Mutating a minibinder against Arabidopsis dirigent protein 15

The target was dirigent protein 15 from Arabidopsis thaliana: RHESYYGNTKPAKLNEEKVTRVRFYLHDTLSGQNPTAVRIAHANLTGGSASPVGFGSLFVIDDPLTVGPEKHSKEIGNGQGMYVSGCKDLSKFTIVMYADLAFTAGKFNGSSISIFSRNPVAEEVGEREIAIVGGRGKFRMARGFVKVKTNKIDMKTGDAVLRYDATVYHY

The starting minibinder was: MTVSATIDGVRVSLTVDEDARTFVFEARTPDGRLVRMRMRYPRDSADLHQALLIAMRYARLALDIPLDTAARLSEAIRRGLDAA

Co-folded model of the target and the binder:
Amino acid sequence: RHESYYGNTKPAKLNEEKVTRVRFYLHDTLSGQNPTAVRIAHANLTGGSASPVGFGSLFVIDDPLTVGPEKHSKEIGNGQGMYVSGCKDLSKFTIVMYADLAFTAGKFNGSSISIFSRNPVAEEVGEREIAIVGGRGKFRMARGFVKVKTNKIDMKTGDAVLRYDATVYHY
Amino acid sequence: MTVSATIDGVRVSLTVDEDARTFVFEARTPDGRLVRMRMRYPRDSADLHQALLIAMRYARLALDIPLDTAARLSEAIRRGLDAA
């Protein structure tokens, strides 16, 4: 017979902490018949005057991760999740990103890095940082950060290639 | 300074403050929806042009601007910046 919802509590003992550094490229494709980023919801704001821009928009992504920046480069995983345009103040325009960076090749196959972070795409042209808040598999209990740099934007298609330099602390 | 263009009824303007190395990007669709962003560019005109492409990309997604329209607007604004 169970009299409570909890078991024993003990002091934790964790394995020796490790740091893993990985670099990969995320391909955010807007063109063609199979885009990797899609707006699925937006605030119903009406009127012809200046409304809060992009505020209330929700996007879903499923972007391939590759070893190099070339479109033919070896795929090693997918970045899947969503981002929210939740900023009402144009001088502070940012998105919030909720994504899982899952690896499907190499020694981290089956593991992933969890992102929940402010992504200040408008404030920090060139290079910006997003936070690692967890992980799965070999990256269980991970923390750390990713330095994100725009590698290329194709002017004709709007497609982007982003370099991700992750520094992952885990056990 | 301000550079603007209108293509397929979509109006884009870029107001640049070279001393602060910032700009205000604005895009408006024919039905009156609007995107406005303030962005920084750290060094020079190459960073400004990259920032323009980043701003246009987000505006396109938010406003459902056709790819061809957005590409032509980006080029028109870039040419205007170079001529200024």
């Amino acid at each position: 017979r169970h009299e409570s919802y909890y078991g024993n509590t003990k002091p934790a003992k964790l394995n020796e902490e490790k740091v893993t550094r990985v670099r990969f490229y995320l391909h955010d494709t807007l063109s063609g018949q199979n885009p990797t980023a899609v707006r699925i919801a937006h605030a119903n704001l009406t009127g012809g005057s200046a409304s809060p821009v992009g505020f209330g928009s929700l996007f879903v992504i499923d972007d391939p991760l590759t070893v190099g920046p070339e479109k033919h480069s070896k795929e090693i995983g997918n970045g899947q999740g969503m981002y929210v345009s939740g900023c009402k103040d144009l001088s502070k325009f940012t998105i919030v990103m909720y994504a899982d960076l899952a690896f499907t090749a190499g020694k981290f196959n089956g593991s992933s890095i969890s992102i929940f972070s402010r992504n200040p795409v408008a404030e920090e042209v060139g290079e910006r940082e997003i936070a690692i808040v967890g992980g799965r598999g070999k990256f269980r209990m991970a923390r750390g950060f990713v330095k994100v740099k725009t590698n290329k934007i194709d002017m004709k298609t709007g497609d982007a290639v982003l370099r991700y330099d992750a520094t992952v602390y885990h056990y | 300074m301000t550079v603007s263009a209108t293509i397929d009824g979509v109006r884009v303007s870029l107001t640049v403050d070279e001393d602060a190395r910032t700009f205000v990007f604005e895009a408006r669709t024919p039905d009156g929806r609007l995107v406005r962003m303030r962005m920084r560019y750290p060094r020079d005109s190459a960073d400004l042009h990259q920032a323009l492409l980043i701003a246009m990309r987000y505006a396109r997604l938010a406003l459902d601007i056709p790819l061809d329209t957005a590409a032509r607007l980006s080029e028109a604004i870039r040419r205007g910046l170079d001529a200024a």

All structures and binding outcomes here were predicted, and none were measured.

The first step made L34T+M39F in the starting design, our initial reference, and in silico its affinity was on par with that reference. Both sites lay on the binder's fourth strand. Leu34 had only grazed a target loop, whereas the smaller, polar threonine hydrogen-bonded to that loop's Gly48 backbone. Phe39 kept the methionine's contact with target Ala122 and added Val125. These extra contacts brought no clear benefit, and the reference stayed.

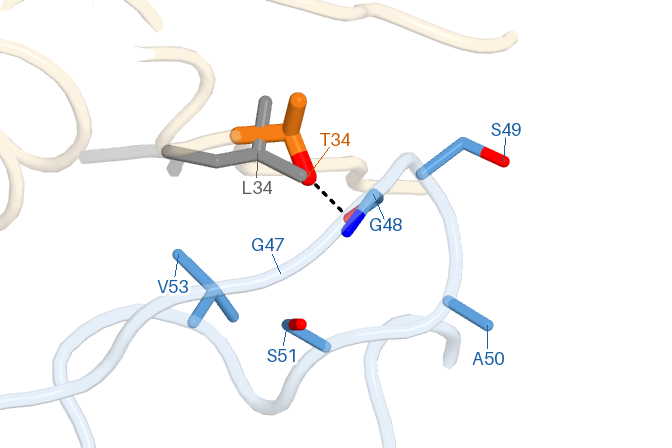
L34T beside the target loop around Gly48 and Ser49, with the old side chain gray, the new one orange and target residues blue. Dashes in these pictures mark polar contacts in a single prediction; the text counts only contacts that most of the models share.

With L34T+L61M, the binder was expected to bind about as tightly as the reference. On the binder's first helix, Leu61 had rested against target Leu30 and Phe59, and the longer, flexible methionine also reached Tyr83. Thr34 hardly met the target this time. Contacts were gained around the binder's fourth strand and lost on its second helix, perhaps an even trade. Neither mutation was kept.

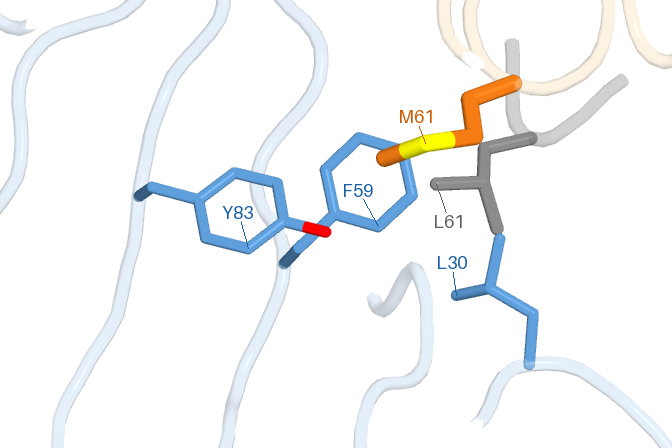
L61M with target Leu30, Phe59 and Tyr83.

Benchmarked against the reference, L34T+E75D ranked about equally for predicted binding and was set aside. Glu75, on the binder's second helix, had only brushed target Met155, so both mutations shortened peripheral side chains. The variant could not be placed reliably on the target, leaving its new contacts unknown.

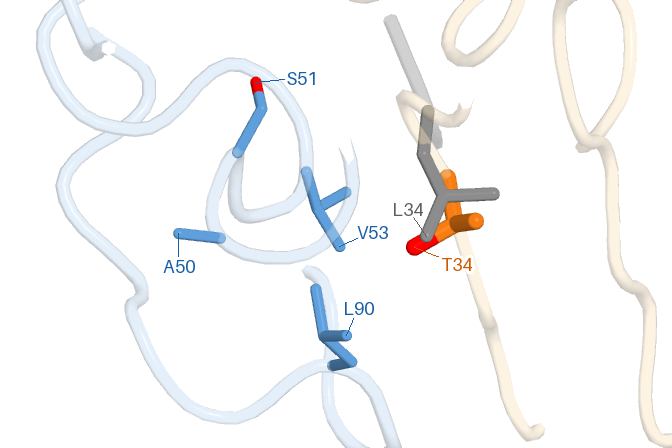
L34T with target Ala50, Ser51, Val53 and Leu90.

Y58F+L61M, both on the first helix, made the binder slightly more potent in predicted binding. Tyr58 had leaned on target Val121, while phenylalanine, lacking the hydroxyl, also met Phe93 and Ile95. Met61 retained leucine's target partners, Leu30 and Phe59. A purely nonpolar ring plausibly suited that greasy patch better, though neither mutation was tested alone. This variant became the reference.

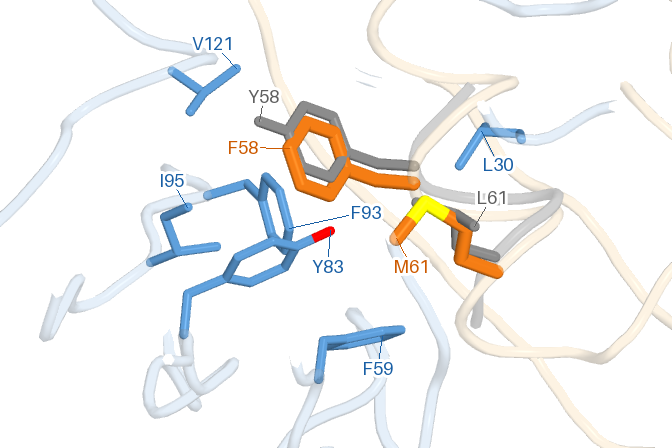
Y58F+L61M among target Leu30, Phe59, Phe93, Ile95 and Val121.

The next step introduced R38M+A62S, and computed affinity stayed level with the reference. On the fourth strand, methionine largely gave up arginine's contact with target Ser91. On the first helix, Ala62 had hydrogen-bonded through its backbone to target Arg39, whereas serine bonded to the backbone of target Val53 and Gly54. The gains and losses may have cancelled, and the pair was dropped.

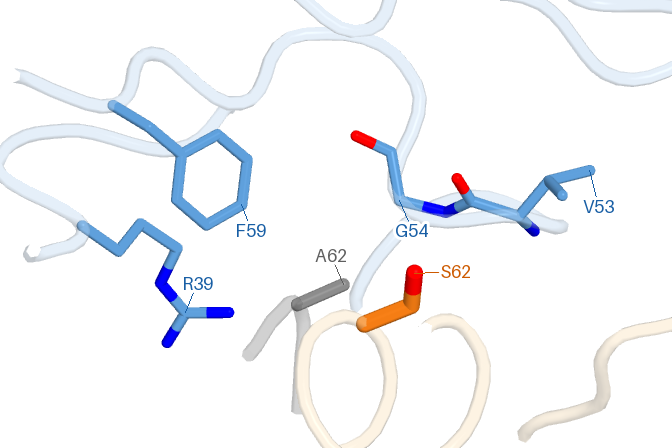
A62S with target Arg39, Val53, Gly54 and Phe59.

With R40Y+F58A, the binder was expected to bind less tightly. Arg40, on the fourth strand, had hydrogen-bonded to the backbone of target Glu123, and binder Phe58 had covered target Phe93, Ile95 and Val121. Cutting the ring back to a methyl probably left that hydrophobic patch unfilled, but there was no trustworthy model of the complex, and replacing the arginine could also have hurt. The reference stood.

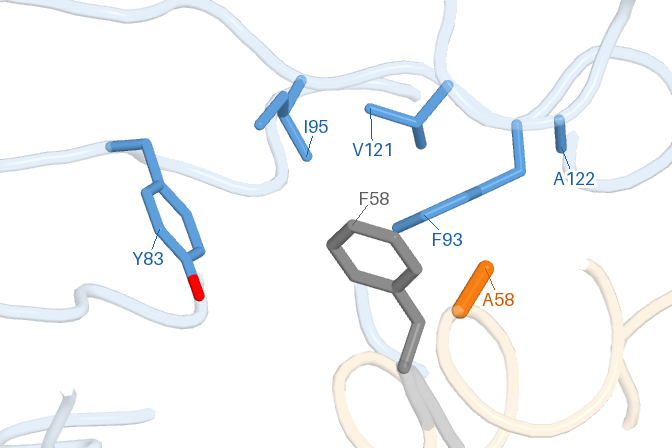
F58A with target Tyr83, Phe93, Ile95 and Val121.

L34T+M39F then returned on the background carrying Phe58 and Met61, and ranked slightly above the reference for predicted binding. Thr34 exchanged leucine's contact with target Ala50 for glancing approaches to Ser51, Pro52 and Val53. Phe39 sat against target Ala122, just as methionine had. The contacts did not explain the small gain, though the earlier tie suggested that background mattered. Both mutations were carried forward.

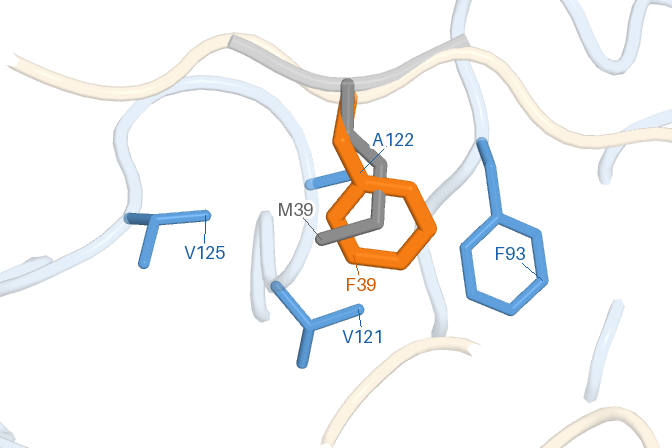
M39F with target Phe93, Val121, Ala122 and Val125.

T34Y+R40I, both on the fourth strand, left the binder far less potent in modelled binding and was discarded. Thr34 had skimmed the target loop around Pro52, and Arg40 had shared a main-chain hydrogen bond with target Ala122. A bulky tyrosine might have crowded the loop, or isoleucine might have been a poor replacement for a positive charge near target Glu123. Without a dependable placement of the variant, both ideas remained conjecture.

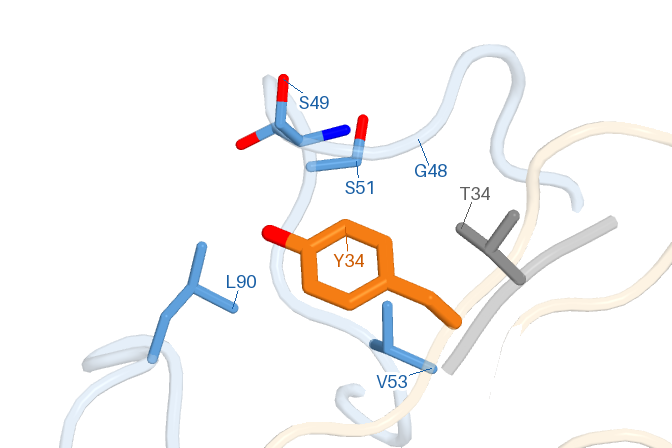
T34Y with target Gly48, Ser49, Ser51, Val53 and Leu90.

For F58W+M61D, affinity in silico matched the reference. Tryptophan kept phenylalanine's hydrophobic partners and extended to target Tyr83. Asp61 retained methionine's backbone hydrogen bond to target Arg39 and its contact with Phe59, but lost Leu30. The larger ring may have offset the cost of putting a charge against nonpolar residues. Neither mutation was adopted.

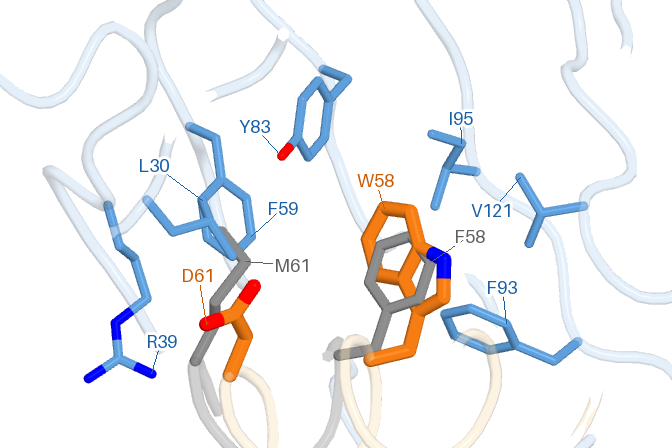
F58W+M61D among target Leu30, Arg39, Phe59, Tyr83 and Phe93.

With M61L+A62N, binding was expected to be about as tight as before. Leucine reproduced methionine's contacts, as a conservative swap often does. Asn62 lay against target Gly54, but lacked alanine's contact with target Val53 and its backbone bond to Arg39. The interface seemed to have rearranged without a net gain, and the reference was unchanged.

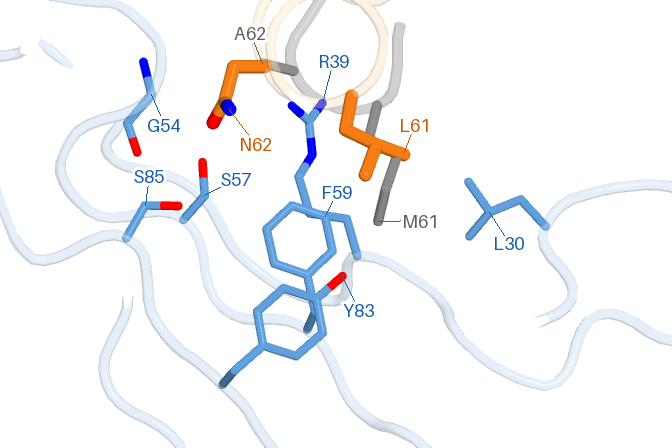
M61L+A62N with target Leu30, Arg39, Gly54 and Phe59.

Set against the reference, R60K+A62L ranked far higher for predicted binding. On the first helix, Lys60 only grazed target Leu30, like the arginine before it. Leu62 preserved the backbone bond to target Arg39 and, in place of alanine's contact with Val53, reached Gly54, Phe59 and Phe93. Binder Arg40 also gained a salt bridge to target Glu123. Fuller occupation of the space beside the target's aromatic rings was a plausible cause, although the step did not separate the two mutations. The variant became the reference.

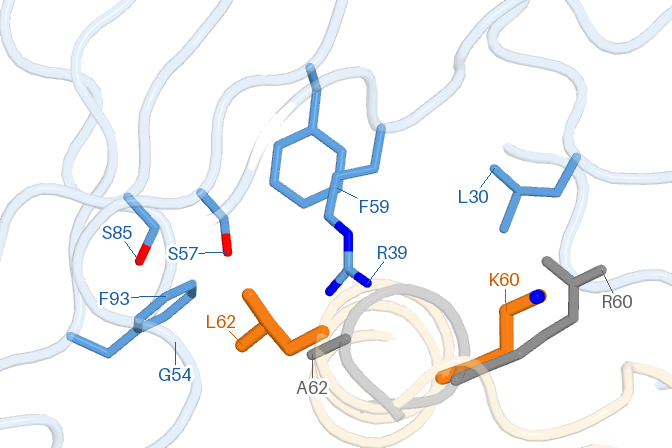
R60K+A62L with target Leu30, Arg39, Gly54, Phe59 and Phe93.

V24I+Q50H rendered the binder neither more nor less potent in predicted binding. Position 24, on the third strand, made no lasting target contact with either side chain. On the first helix, histidine copied glutamine, lying against target Thr150 and hydrogen-bonding to its backbone. Binder residues 40 to 42 gained contacts with target Val125 while the salt bridge to Glu123 disappeared. The pair was not retained.

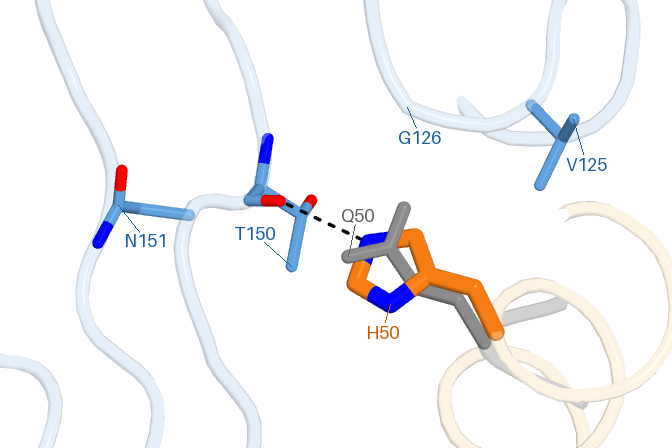
Q50H with target Val125, Gly126, Thr150 and Asn151.

The T34L+L62Q variant had a computed affinity on par with the reference, which stayed in place. The restored Leu34 lay against target Ser51 and Pro52 and made a main-chain hydrogen bond with Val53. Gln62 lost leucine's contacts with target Gly54, Phe59 and Phe93, but kept the bond to Arg39 and added one to Ser85. Either a long polar side chain could engage this site in its own way, or Leu34 made up for a loss.

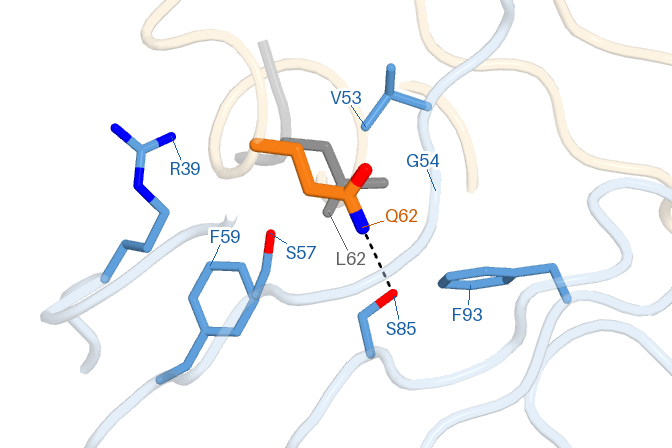
L62Q with target Arg39, Gly54, Phe59, Ser85 and Phe93.

With L14V+V24I, the binder was expected to hold the target about as tightly. These conservative swaps on the second and third strands had no persistent target contact before or after. Elsewhere, backbone hydrogen bonds to target Ser51 and Val125 appeared, and the Glu123 salt bridge was lost. Such indirect shifts apparently amounted to little, and neither mutation was kept.

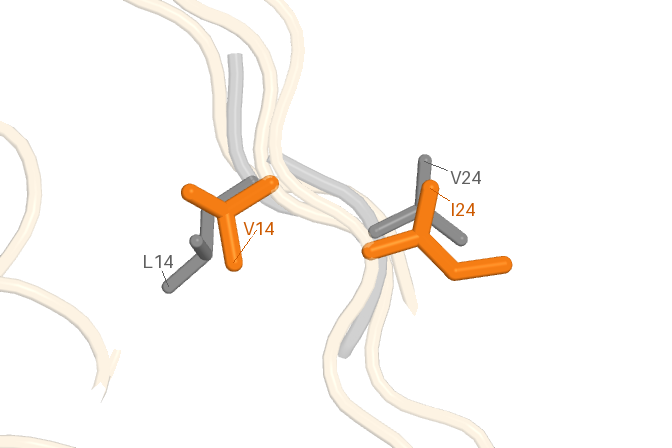
L14V+V24I, with no target residue near enough to draw.

Compared with the reference, R33A+Q50Y ranked far lower for predicted binding and was rejected. On the fourth strand, alanine removed Arg33's contact with target Val53. Tyr50 kept glutamine's interactions with target Thr150, touched Val125 and added hydrogen bonds to the backbone of Asn151 and Lys152. Yet the Glu123 salt bridge vanished, and binder Leu53 and Leu62 parted from target Ile153 and Gly54, respectively. The missing arginine or the bulky tyrosine may have shifted how the binder sat, outweighing the new bonds.

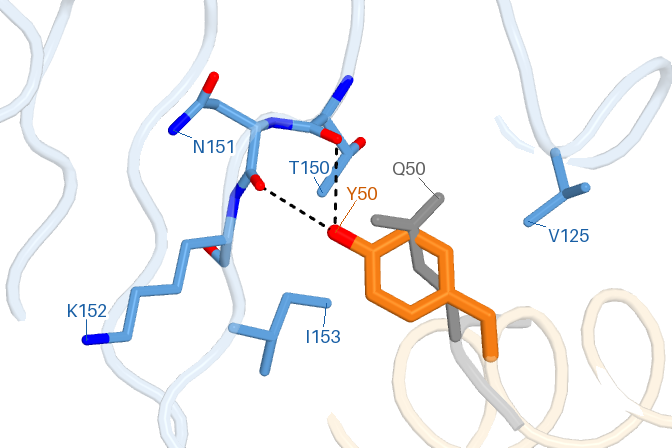
Q50Y with target Val125, Thr150, Asn151, Lys152 and Ile153.

The best design overall was the reference established by R60K+A62L, carrying L34T+M39F+Y58F+R60K+L61M+A62L. It ranked far above the start for predicted binding, and its interface was modelled with moderate confidence.

Its sequence was: MTVSATIDGVRVSLTVDEDARTFVFEARTPDGRTVRMRFRYPRDSADLHQALLIAMRFAKMLLDIPLDTAARLSEAIRRGLDAA

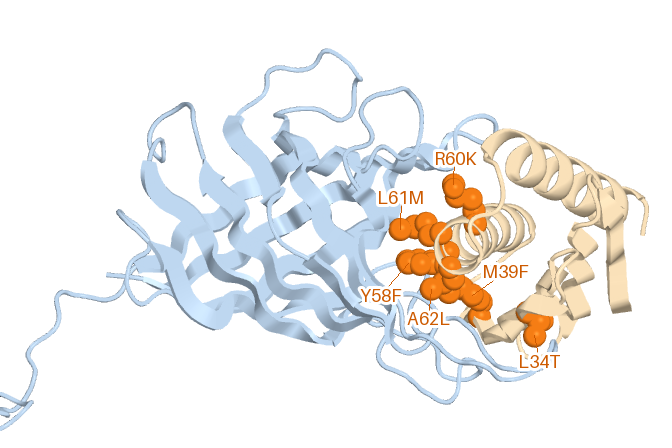
The final complex, with the target pale blue, the binder pale orange and side chains that differ from the start as orange spheres.

Taken together, the predictions favored a first helix that laid nonpolar side chains across the target's strands. That meant an aromatic ring at binder position 58 against target Phe93, Ile95 and Val121, methionine or leucine at 61 against Leu30 and Phe59, and leucine at 62 against Phe59 and Phe93. These preferences had some latitude, since Asp61 was tolerated alongside Trp58, and Gln62 alongside Leu34.

Around that core, the favored design placed Phe39 against target Ala122 and Val125, and matched charges by pairing binder Arg57 with target Asp28, binder Asp64 with target Arg39, and binder Arg38 and Arg40 with target Glu123. The first two pairings were never tested by mutation. The predictions argued against stripping the ring from binder position 58, replacing Arg33 or Arg40, and putting tyrosine at 34 or 50, although each of those warnings came from a double mutant and could not be pinned on one residue.